Designing a minibinder against an NAD(P)H-dependent oxidoreductase

An exposed strand edge needs backbone hydrogen bonds, while the oily side chains beside it need shelter from water. This site on an NAD(P)H-dependent oxidoreductase from the Terrabacteria group posed both problems to a 78-residue minibinder. All structures and binding outcomes here were computed, and none was measured.

Target sequence: MLPVADGRHSPEGFHPVDDDYESIITQVINHDVIFFITPLYWYGMSGLMKNFIDRWSQSLRNTNYDFKGSMKDKQAFVIVTGGDSINVKGLPLIQQFQLIFDFMSMKFGGYILGVGNKPGEVMNDQHALHQARLLNQQLQAVQS

Starting binder: MRRRILIIFADKPTEKEIEELIKLIFSFAKDEEERDKYLDKFKKDEDVNDALLNGVELEVFIIKDSDLENLKVIFLPR

The predicted pose of the binder on its target:
């Protein structure tokens, strides 16, 4: 729930931000390849990303569509940015995404762990650039 | 078969960080001119600028001869 980061809100209940989830998840359902881009915050995804993914429990129980069937076989890529030790410290988050994608029967196509404390730093990270090339190859294979 | 590609940013990145990530993702463009055209389209997109200011959903359509021409970018709102 995107507004969940700011709480369940006012006593009046629904907030315009609460309606954003259904719009966003509809876009996810209608796309074939999804990129999840998040900084590494305390060895996990950002609170915004976590709140969004937690709302998937709501979609799993929604009887108006088959959420798990809709997500099946979508290709997922993950890009995580963080400090200089990202290639070690980011691996637990990649493993969390792998479990999430496995549960949803999504195809985990690849990931990038890049040093990105400031603009331009990721482009100097040769390991991240190599991962980007592998990711681009996977994107081209999906086109076939 | 065309593929629709959705990019979801978890935080509100700076404009420069978005440029660097888009360059990284589209590094397979045939030359610098083609890559820069995608970036120029992205920068001029009013919905992108609106999303950066208001944290609303963003859609960018790239209509070209590859799956990457059907790109959408979303910034998760607060």
């Amino acid at each position: 729930m995107l507004p969940v980061a700011d709480g369940r809100h006012s006593p009046e209940g629904f907030h315009p931000v609460d309606d954003d989830y259904e719009s966003i998840i509809t876009q996810v359902i209608n796309h074939d390849v999804i990129f999840f881009i998040t900084p590494l915050y305390w060895y996990g995804m950002s609170g915004l990303m976590k709140n969004f993914i937690d709302r998937w429990s709501q979609s799993l129980r929604n009887t108006n569509y088959d959420f798990k069937g809709s997500m099946k076989d979508k290709q997922a890529f993950v890009i995580v940015t963080g400090g200089d030790s990202i290639n070690v410290k980011g691996l637990p988050l990649i493993q969390q995404f792998q479990l999430i994608f496995d549960f949803m029967s999504m195809k985990f196509g690849g990931y990038i762990l890049g040093v990105g404390n400031k603009p331009g730093e990721v482009m100097n990270d040769q390991h991240a650039l190599h991962q980007a090339r592998l990711l681009n190859q996977q994107l081209q294979a999906v086109q076939s | 078969m065309r593929r629709r590609i959705l990019i979801i940013f978890a935080d509100k990145p700076t404009e420069k960080e978005i440029e660097e990530l888009i360059k990284l993702i589209f590094s397979f463009a045939k030359d610098e001119e083609e890559r820069d055209k995608y970036l120029d389209k992205f920068k001029k997109d009013e919905d992108v600028n609106d999303a950066l200011l208001n944290g609303v959903e963003l859609e960018v359509f790239i209509i070209k001869d590859s799956d990457l021409e059907n790109l959408k970018v979303i910034f998760l709102p607060r």

The binder's first strand paired with target Val33, Phe35 and Ile37. Each mutant was made from the baseline, the best binder so far. Mutated residues always belong to the binder, and their contact partners to the target.

The first mutant changed serine 66 to glutamate, in a loop that grazed target Gln143. Predicted binding was about the same, and the baseline stood. Glutamate also merely grazed Gln143.

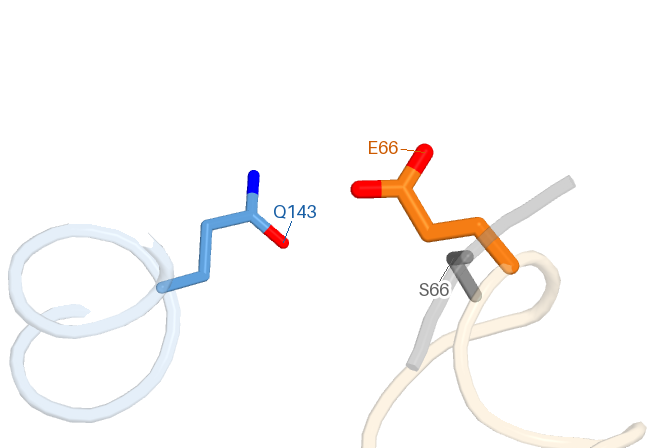
Serine 66 to glutamate near target Gln143, with the old side chain gray, the new one orange and target residues blue. The close-ups each come from a single predicted structure, whose polar contacts are dashed; the text counts only contacts that most of the models share.

Next came arginine 4 to lysine, alanine 10 to glycine and phenylalanine 26 to methionine. Arg4 contacted target Asn30 through Val33, Ala10 lay against Thr38 and Met49, and Phe26 had no steady partner. The set was predicted to strengthen binding and became the baseline. In a shifted pose, Lys4 kept arginine's contacts, while Gly10 traded packing for a backbone hydrogen bond to Ser46. Glycine's flexibility may have helped, although it was not tested alone.

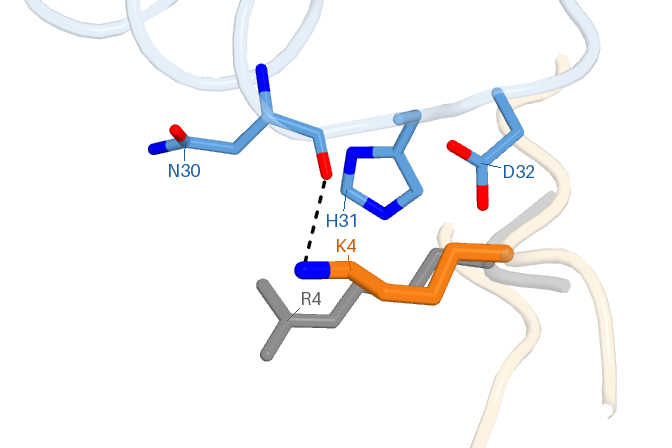
Arginine 4 to lysine beside target Asn30, His31 and Asp32.

The third mutant combined leucine 6 to asparagine, phenylalanine 9 to tyrosine, glutamate 17 to glutamine and leucine 53 to alanine. Leu6 nestled against target Val28 and His31, Phe9 against Ile37 and Glu17 against Pro119; Leu53 lacked a partner. The predicted effect was strongly negative. No reliable pose emerged, but burying a polar amide in place of Leu6 was a plausible cost.

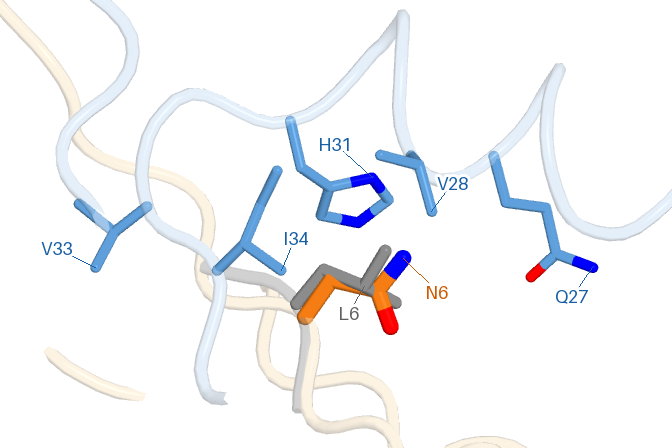
Leucine 6 to asparagine among target Gln27, Val28, His31 and Ile34.

Arginine 3 to lysine came with threonine 14 to valine, phenylalanine 28 to lysine and aspartate 47 to proline. Only Arg3 had steady contacts, with target Val33, Gln75 and Val142. This mutant came out ahead in the prediction and was carried forward. The pose shifted, Val14 met Pro39, and binder Glu17 and Ile18 gained packing. A better-seated first helix may explain the combined gain.

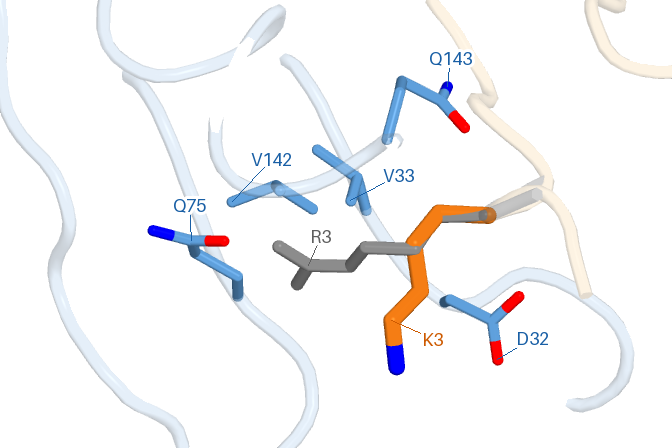
Arginine 3 to lysine near target Asp32, Gln75, Val142 and Gln143.

Glutamate 32 to aspartate shortened a second-helix residue with no lasting target contact. It was predicted to be tolerated, without benefit, and was not kept. The aspartate only brushed target Gln137.

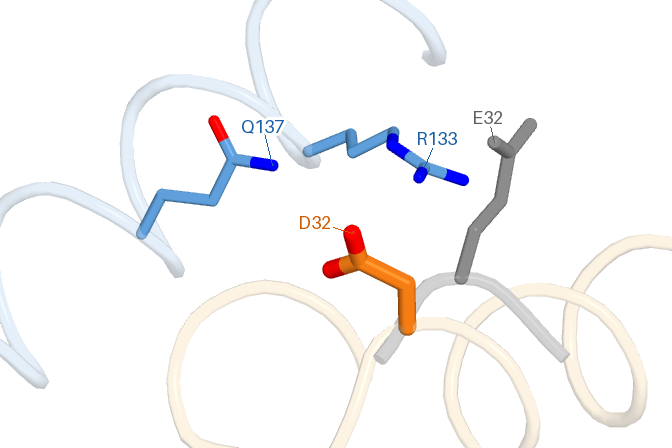
Glutamate 32 to aspartate near target Arg133 and Gln137.

Phenylalanine 61 to aspartate altered a third-helix residue that also lacked a steady partner. The mutant was more likely to bind, by the model, and became the baseline. Asp61 rested against target His31 and hydrogen-bonded to it. Replacing an idle aromatic ring with a carboxylate suited to histidine probably helped.

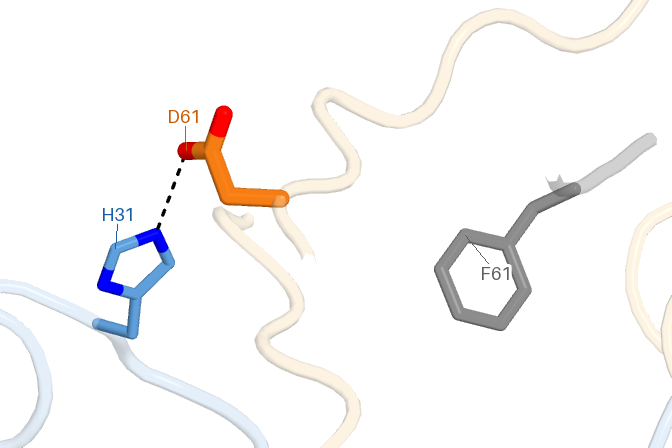
Phenylalanine 61 to aspartate beside target His31, with the old binder laid onto the new pose.

The seventh mutant carried glycine 10 to serine, lysine 43 to leucine, aspartate 65 to leucine and leucine 76 to valine. Gly10 bonded to target Ile37 and Ser46, Lys43 and Asp65 skimmed Met123 and Leu48 respectively, and Leu76 lay on Gly7, Phe14, Ser57 and Arg61. Predicted binding hardly changed, so the baseline stayed. Leu65 covered Leu48, Met49 and Phe52, and Ser10 and Leu43 added packing, but Val76 loosened and binder Asp36 lost its salt bridge to Arg133. Gains and losses may have cancelled.

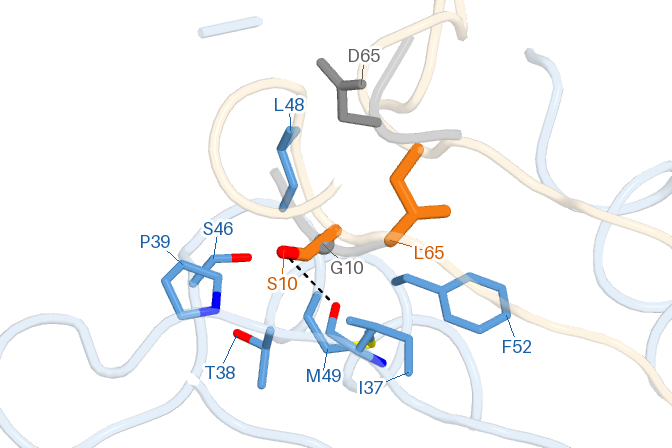
Glycine 10 to serine and aspartate 65 to leucine, with target Ile37, Ser46, Leu48, Met49 and Phe52.

Glutamate 32 to aspartate was tried again, with the glutamate now grazing target Arg133. The predicted effect was neutral, and it was left behind. The shorter acid made only glancing contact with Arg133 and Gln137.

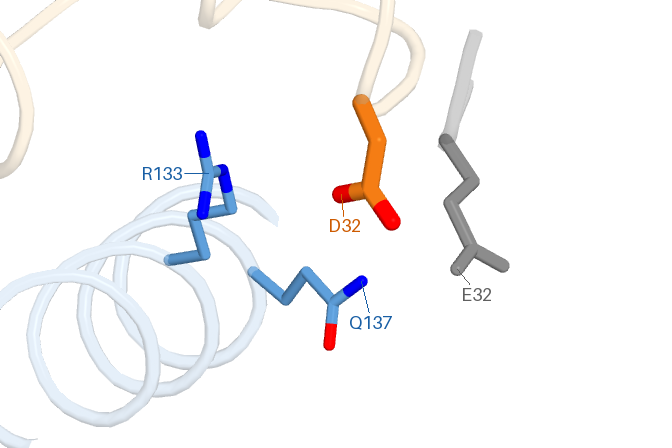
Glutamate 32 to aspartate beside target Arg133 and Gln137.

Leucine 58 to isoleucine reshaped a third-helix side chain resting on target Gln143. It came out level in the prediction and was not adopted. Ile58 lost that contact, suggesting it had contributed little.

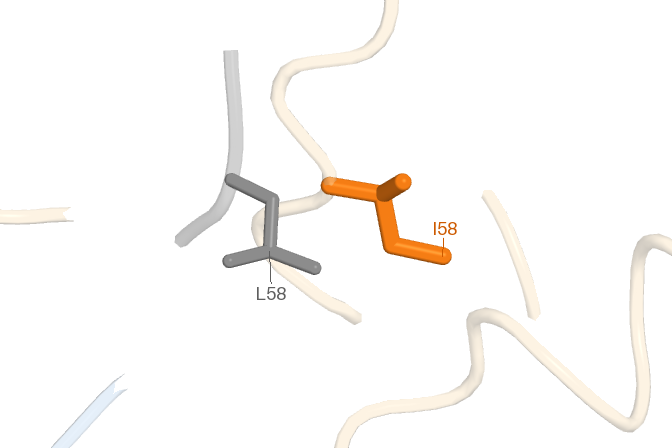
Leucine 58 to isoleucine, with the old binder laid onto the new pose and no target residue near enough to draw.

Arginine 35 to phenylalanine was paired with glutamate 57 to asparagine. Arg35, on the second helix, touched target Arg133 and hydrogen-bonded to Asn136, while Glu57 skimmed Gln143. The pair was predicted to be advantageous and entered the baseline. The new ring lay across Ala132, Arg133 and Asn136, whereas Asn57 had no steady partner. Covering that helical surface seems the likelier cause, though the mutations were not separated.

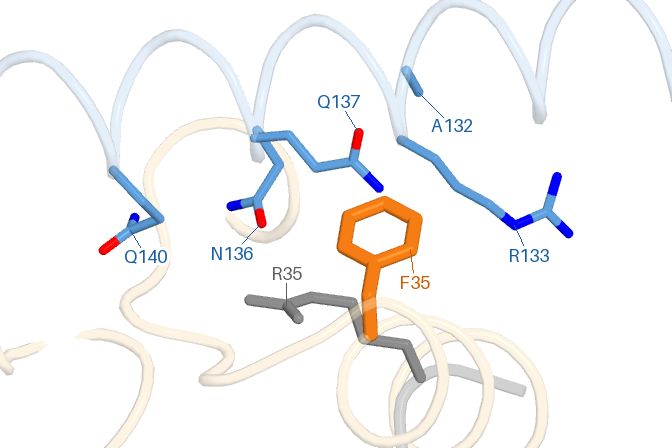
Arginine 35 to phenylalanine beside target Ala132, Arg133 and Asn136.

Lysine 3 to arginine, isoleucine 5 to valine and serine 66 to asparagine followed. Lys3 lightly touched target Asp32, Val33 and Gln75, Ile5 sat on Phe35, and Ser66 was free. The set was predicted to weaken binding and was dropped. Arg3 and Val5 both reached Val33, but the pose shifted and binder Ile8 lost Phe36 and Met49. The smaller valine may have changed how the strand sat.

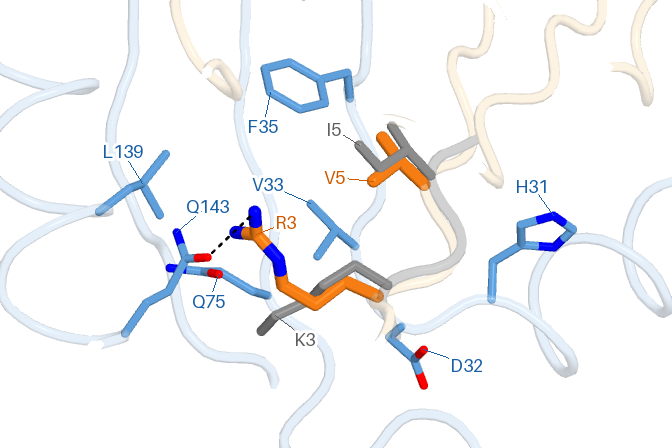
Lysine 3 to arginine and isoleucine 5 to valine near target Asp32, Val33 and Phe35.

The twelfth mutant joined aspartate 11 to glutamine, isoleucine 25 to tyrosine and leucine 76 to valine. Asp11 touched target Tyr41; Ile25, on the first helix, fitted among Phe35, Ala132 and Leu135; and Leu76 met Gly7, Ser57 and Arg61. It came out far behind in the prediction. Tyr25 lost Ala132, Val76 disengaged, and nearby backbone bonds to target Ala5 disappeared. Since Val76 had appeared in a tolerated combination, tyrosine's bulk is a reasonable but unproven suspect.

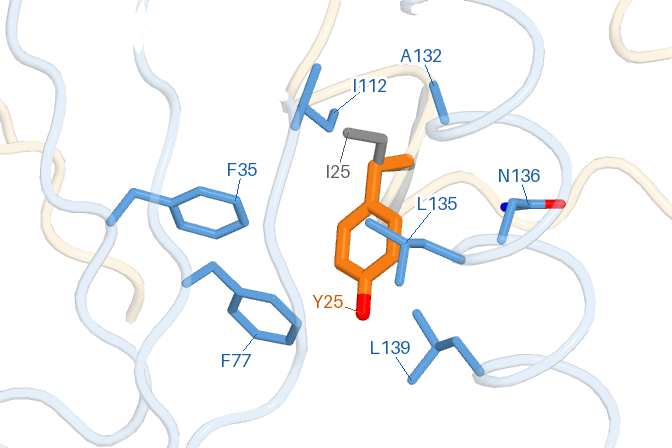
Isoleucine 25 to tyrosine among target Phe35, Ala132, Leu135 and Asn136.

Leucine 6 to isoleucine and phenylalanine 9 to serine both altered the first strand, where Leu6 contacted target Val28 and His31 and Phe9 covered Ile37. Together they were predicted to be severely damaging. Ile6 kept its backbone bonds and packed broadly, but Ser9 scarcely reached Ile37. Losing the ring's nonpolar cover was probably the larger cost.

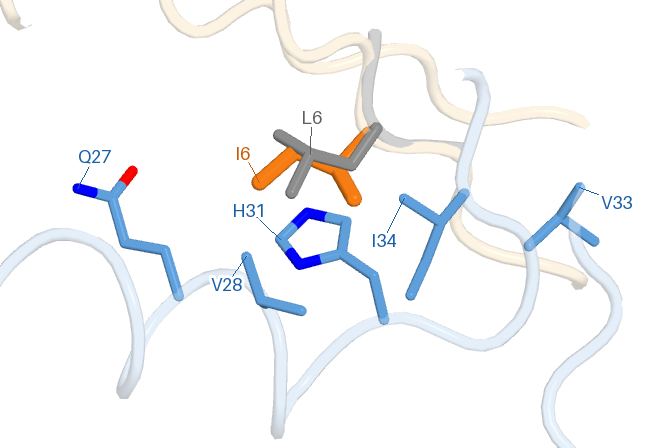
Leucine 6 to isoleucine among target Gln27, Val28, His31 and Ile34.

Next were lysine 4 to threonine and lysine 72 to tryptophan. Lys4 hydrogen-bonded to the backbone of target Asn30, and Lys72, on the second strand, contacted Pro3, Val17, Asp18, Asp19 and Arg55. The mutant was far less likely to bind, by the model. Thr4 exchanged the Asn30 bond for bonds to Asp32, Trp72 found no steady partner, and the shifted binder lost Asp61's bond to His31. A rigid ring may have suited that largely polar patch poorly.

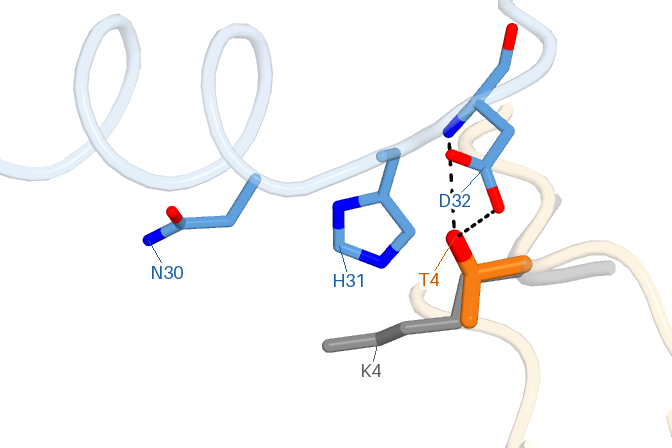
Lysine 4 to threonine beside target Asn30, His31 and Asp32.

Serine 27 to methionine changed a loop residue whose backbone bonded to target Asn136 and Gln140. Predicted binding was essentially unchanged, and the baseline held. Both bonds survived, presumably because neither needed the side chain.

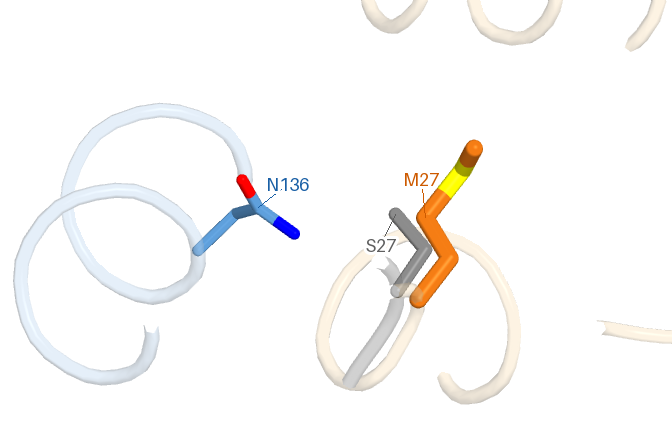
Serine 27 to methionine beside target Asn136.

Another mutant combined arginine 2 to lysine, phenylalanine 9 to tyrosine and aspartate 67 to leucine. Arg2 and Asp67 brushed target Asp32 and Ile24 respectively, and Phe9 lay on Ile37. The predicted effect was negative. Tyr9 retained Ile37 and Leu67 reached Leu139 and Gln143, but the pose shifted and binder Ile8 and Ile18 lost packing. New peripheral contacts apparently did not offset central losses.

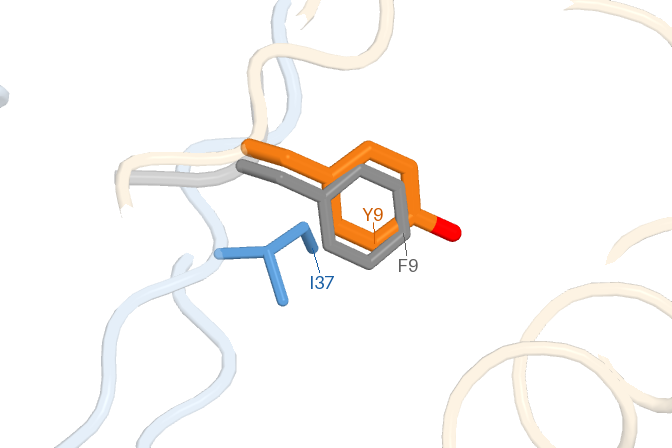
Phenylalanine 9 to tyrosine beside target Ile37.

Lysine 3 to arginine returned alongside isoleucine 63 to leucine. Lys3 skimmed target Asp32, Val33 and Gln75, and Ile63, on the third helix, skimmed Ile24, Gln27 and Val28. This pair was predicted to strengthen binding and became the baseline. The pose shifted, bringing Arg3 onto Val33 and Val142 and binder Met1 onto Leu139, while Leu63 had no steady contact. Arg3 had also appeared in a losing mutant, so any benefit probably depended on context.

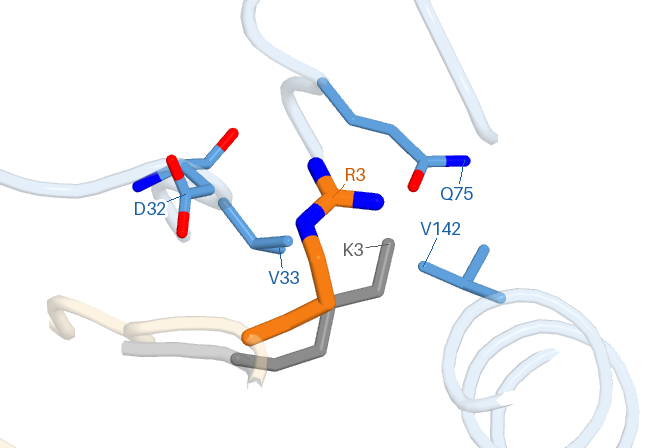
Lysine 3 to arginine near target Asp32, Val33, Gln75 and Val142.

Leucine 58 to isoleucine was then repeated, with Leu58 now lacking a target partner. It came out behind in the prediction. Ile58 made no steady contact either, so its own contacts do not explain the result, although binder Met1 lost Leu139 and binder Leu21 lost Met123.

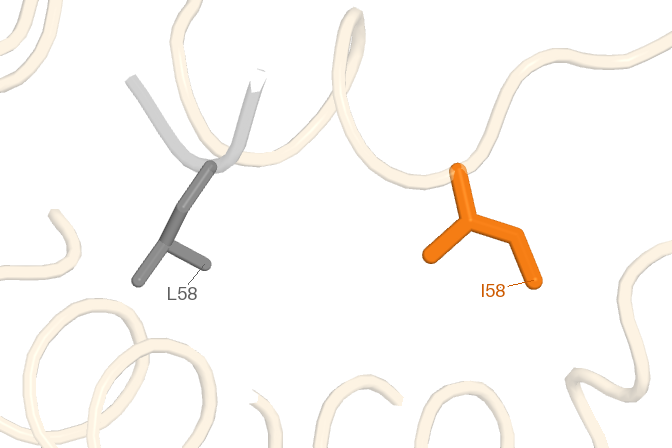
Leucine 58 to isoleucine, with the old binder overlaid on the new pose and no target residue close enough to draw.

The best design was therefore the seventeenth mutant, predicted to bind far better than the start, with a confidently modelled interface. It retained Lys4, Gly10, Val14, Met26, Lys28, Phe35, Pro47, Asn57, Asp61 and Leu63, with Arg3 restored.

Final binder: MRRKILIIFGDKPVEKEIEELIKLIMSKAKDEEEFDKYLDKFKKDEPVNDALLNGVNLEVDILKDSDLENLKVIFLPR

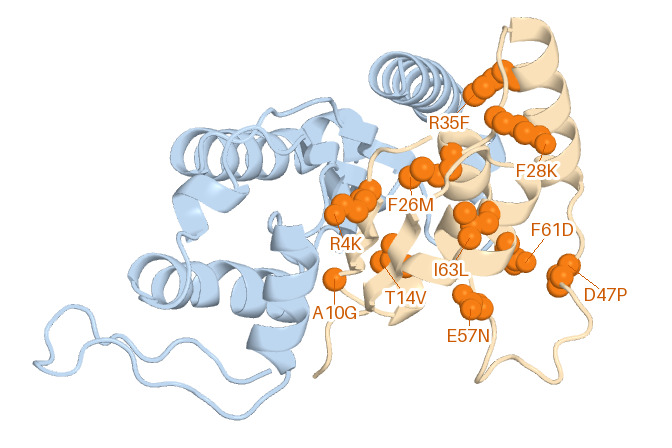
The final complex, with the target pale blue, the binder pale orange and side chains that differ from the start as orange spheres.

The predictions favored a binder whose residues 4 to 10 paired with the target strand from Asp32 to Ile37, with nonpolar side chains from Ile5 through Phe9 and a small residue at position 10. On the binder's first helix, they favored aliphatic Val14, Ile18, Leu21 and Ile25 over the neighbouring hydrophobic surface. Around this core, they favored an aromatic ring at binder position 35 against target Ala132, Arg133 and Asn136, and aspartate at position 61, although its His31 bond did not persist in the final model. They argued against polar replacements at binder positions 6 and 9 and bulky rings at 25 and 72, with the caution that each was tested only alongside other mutations.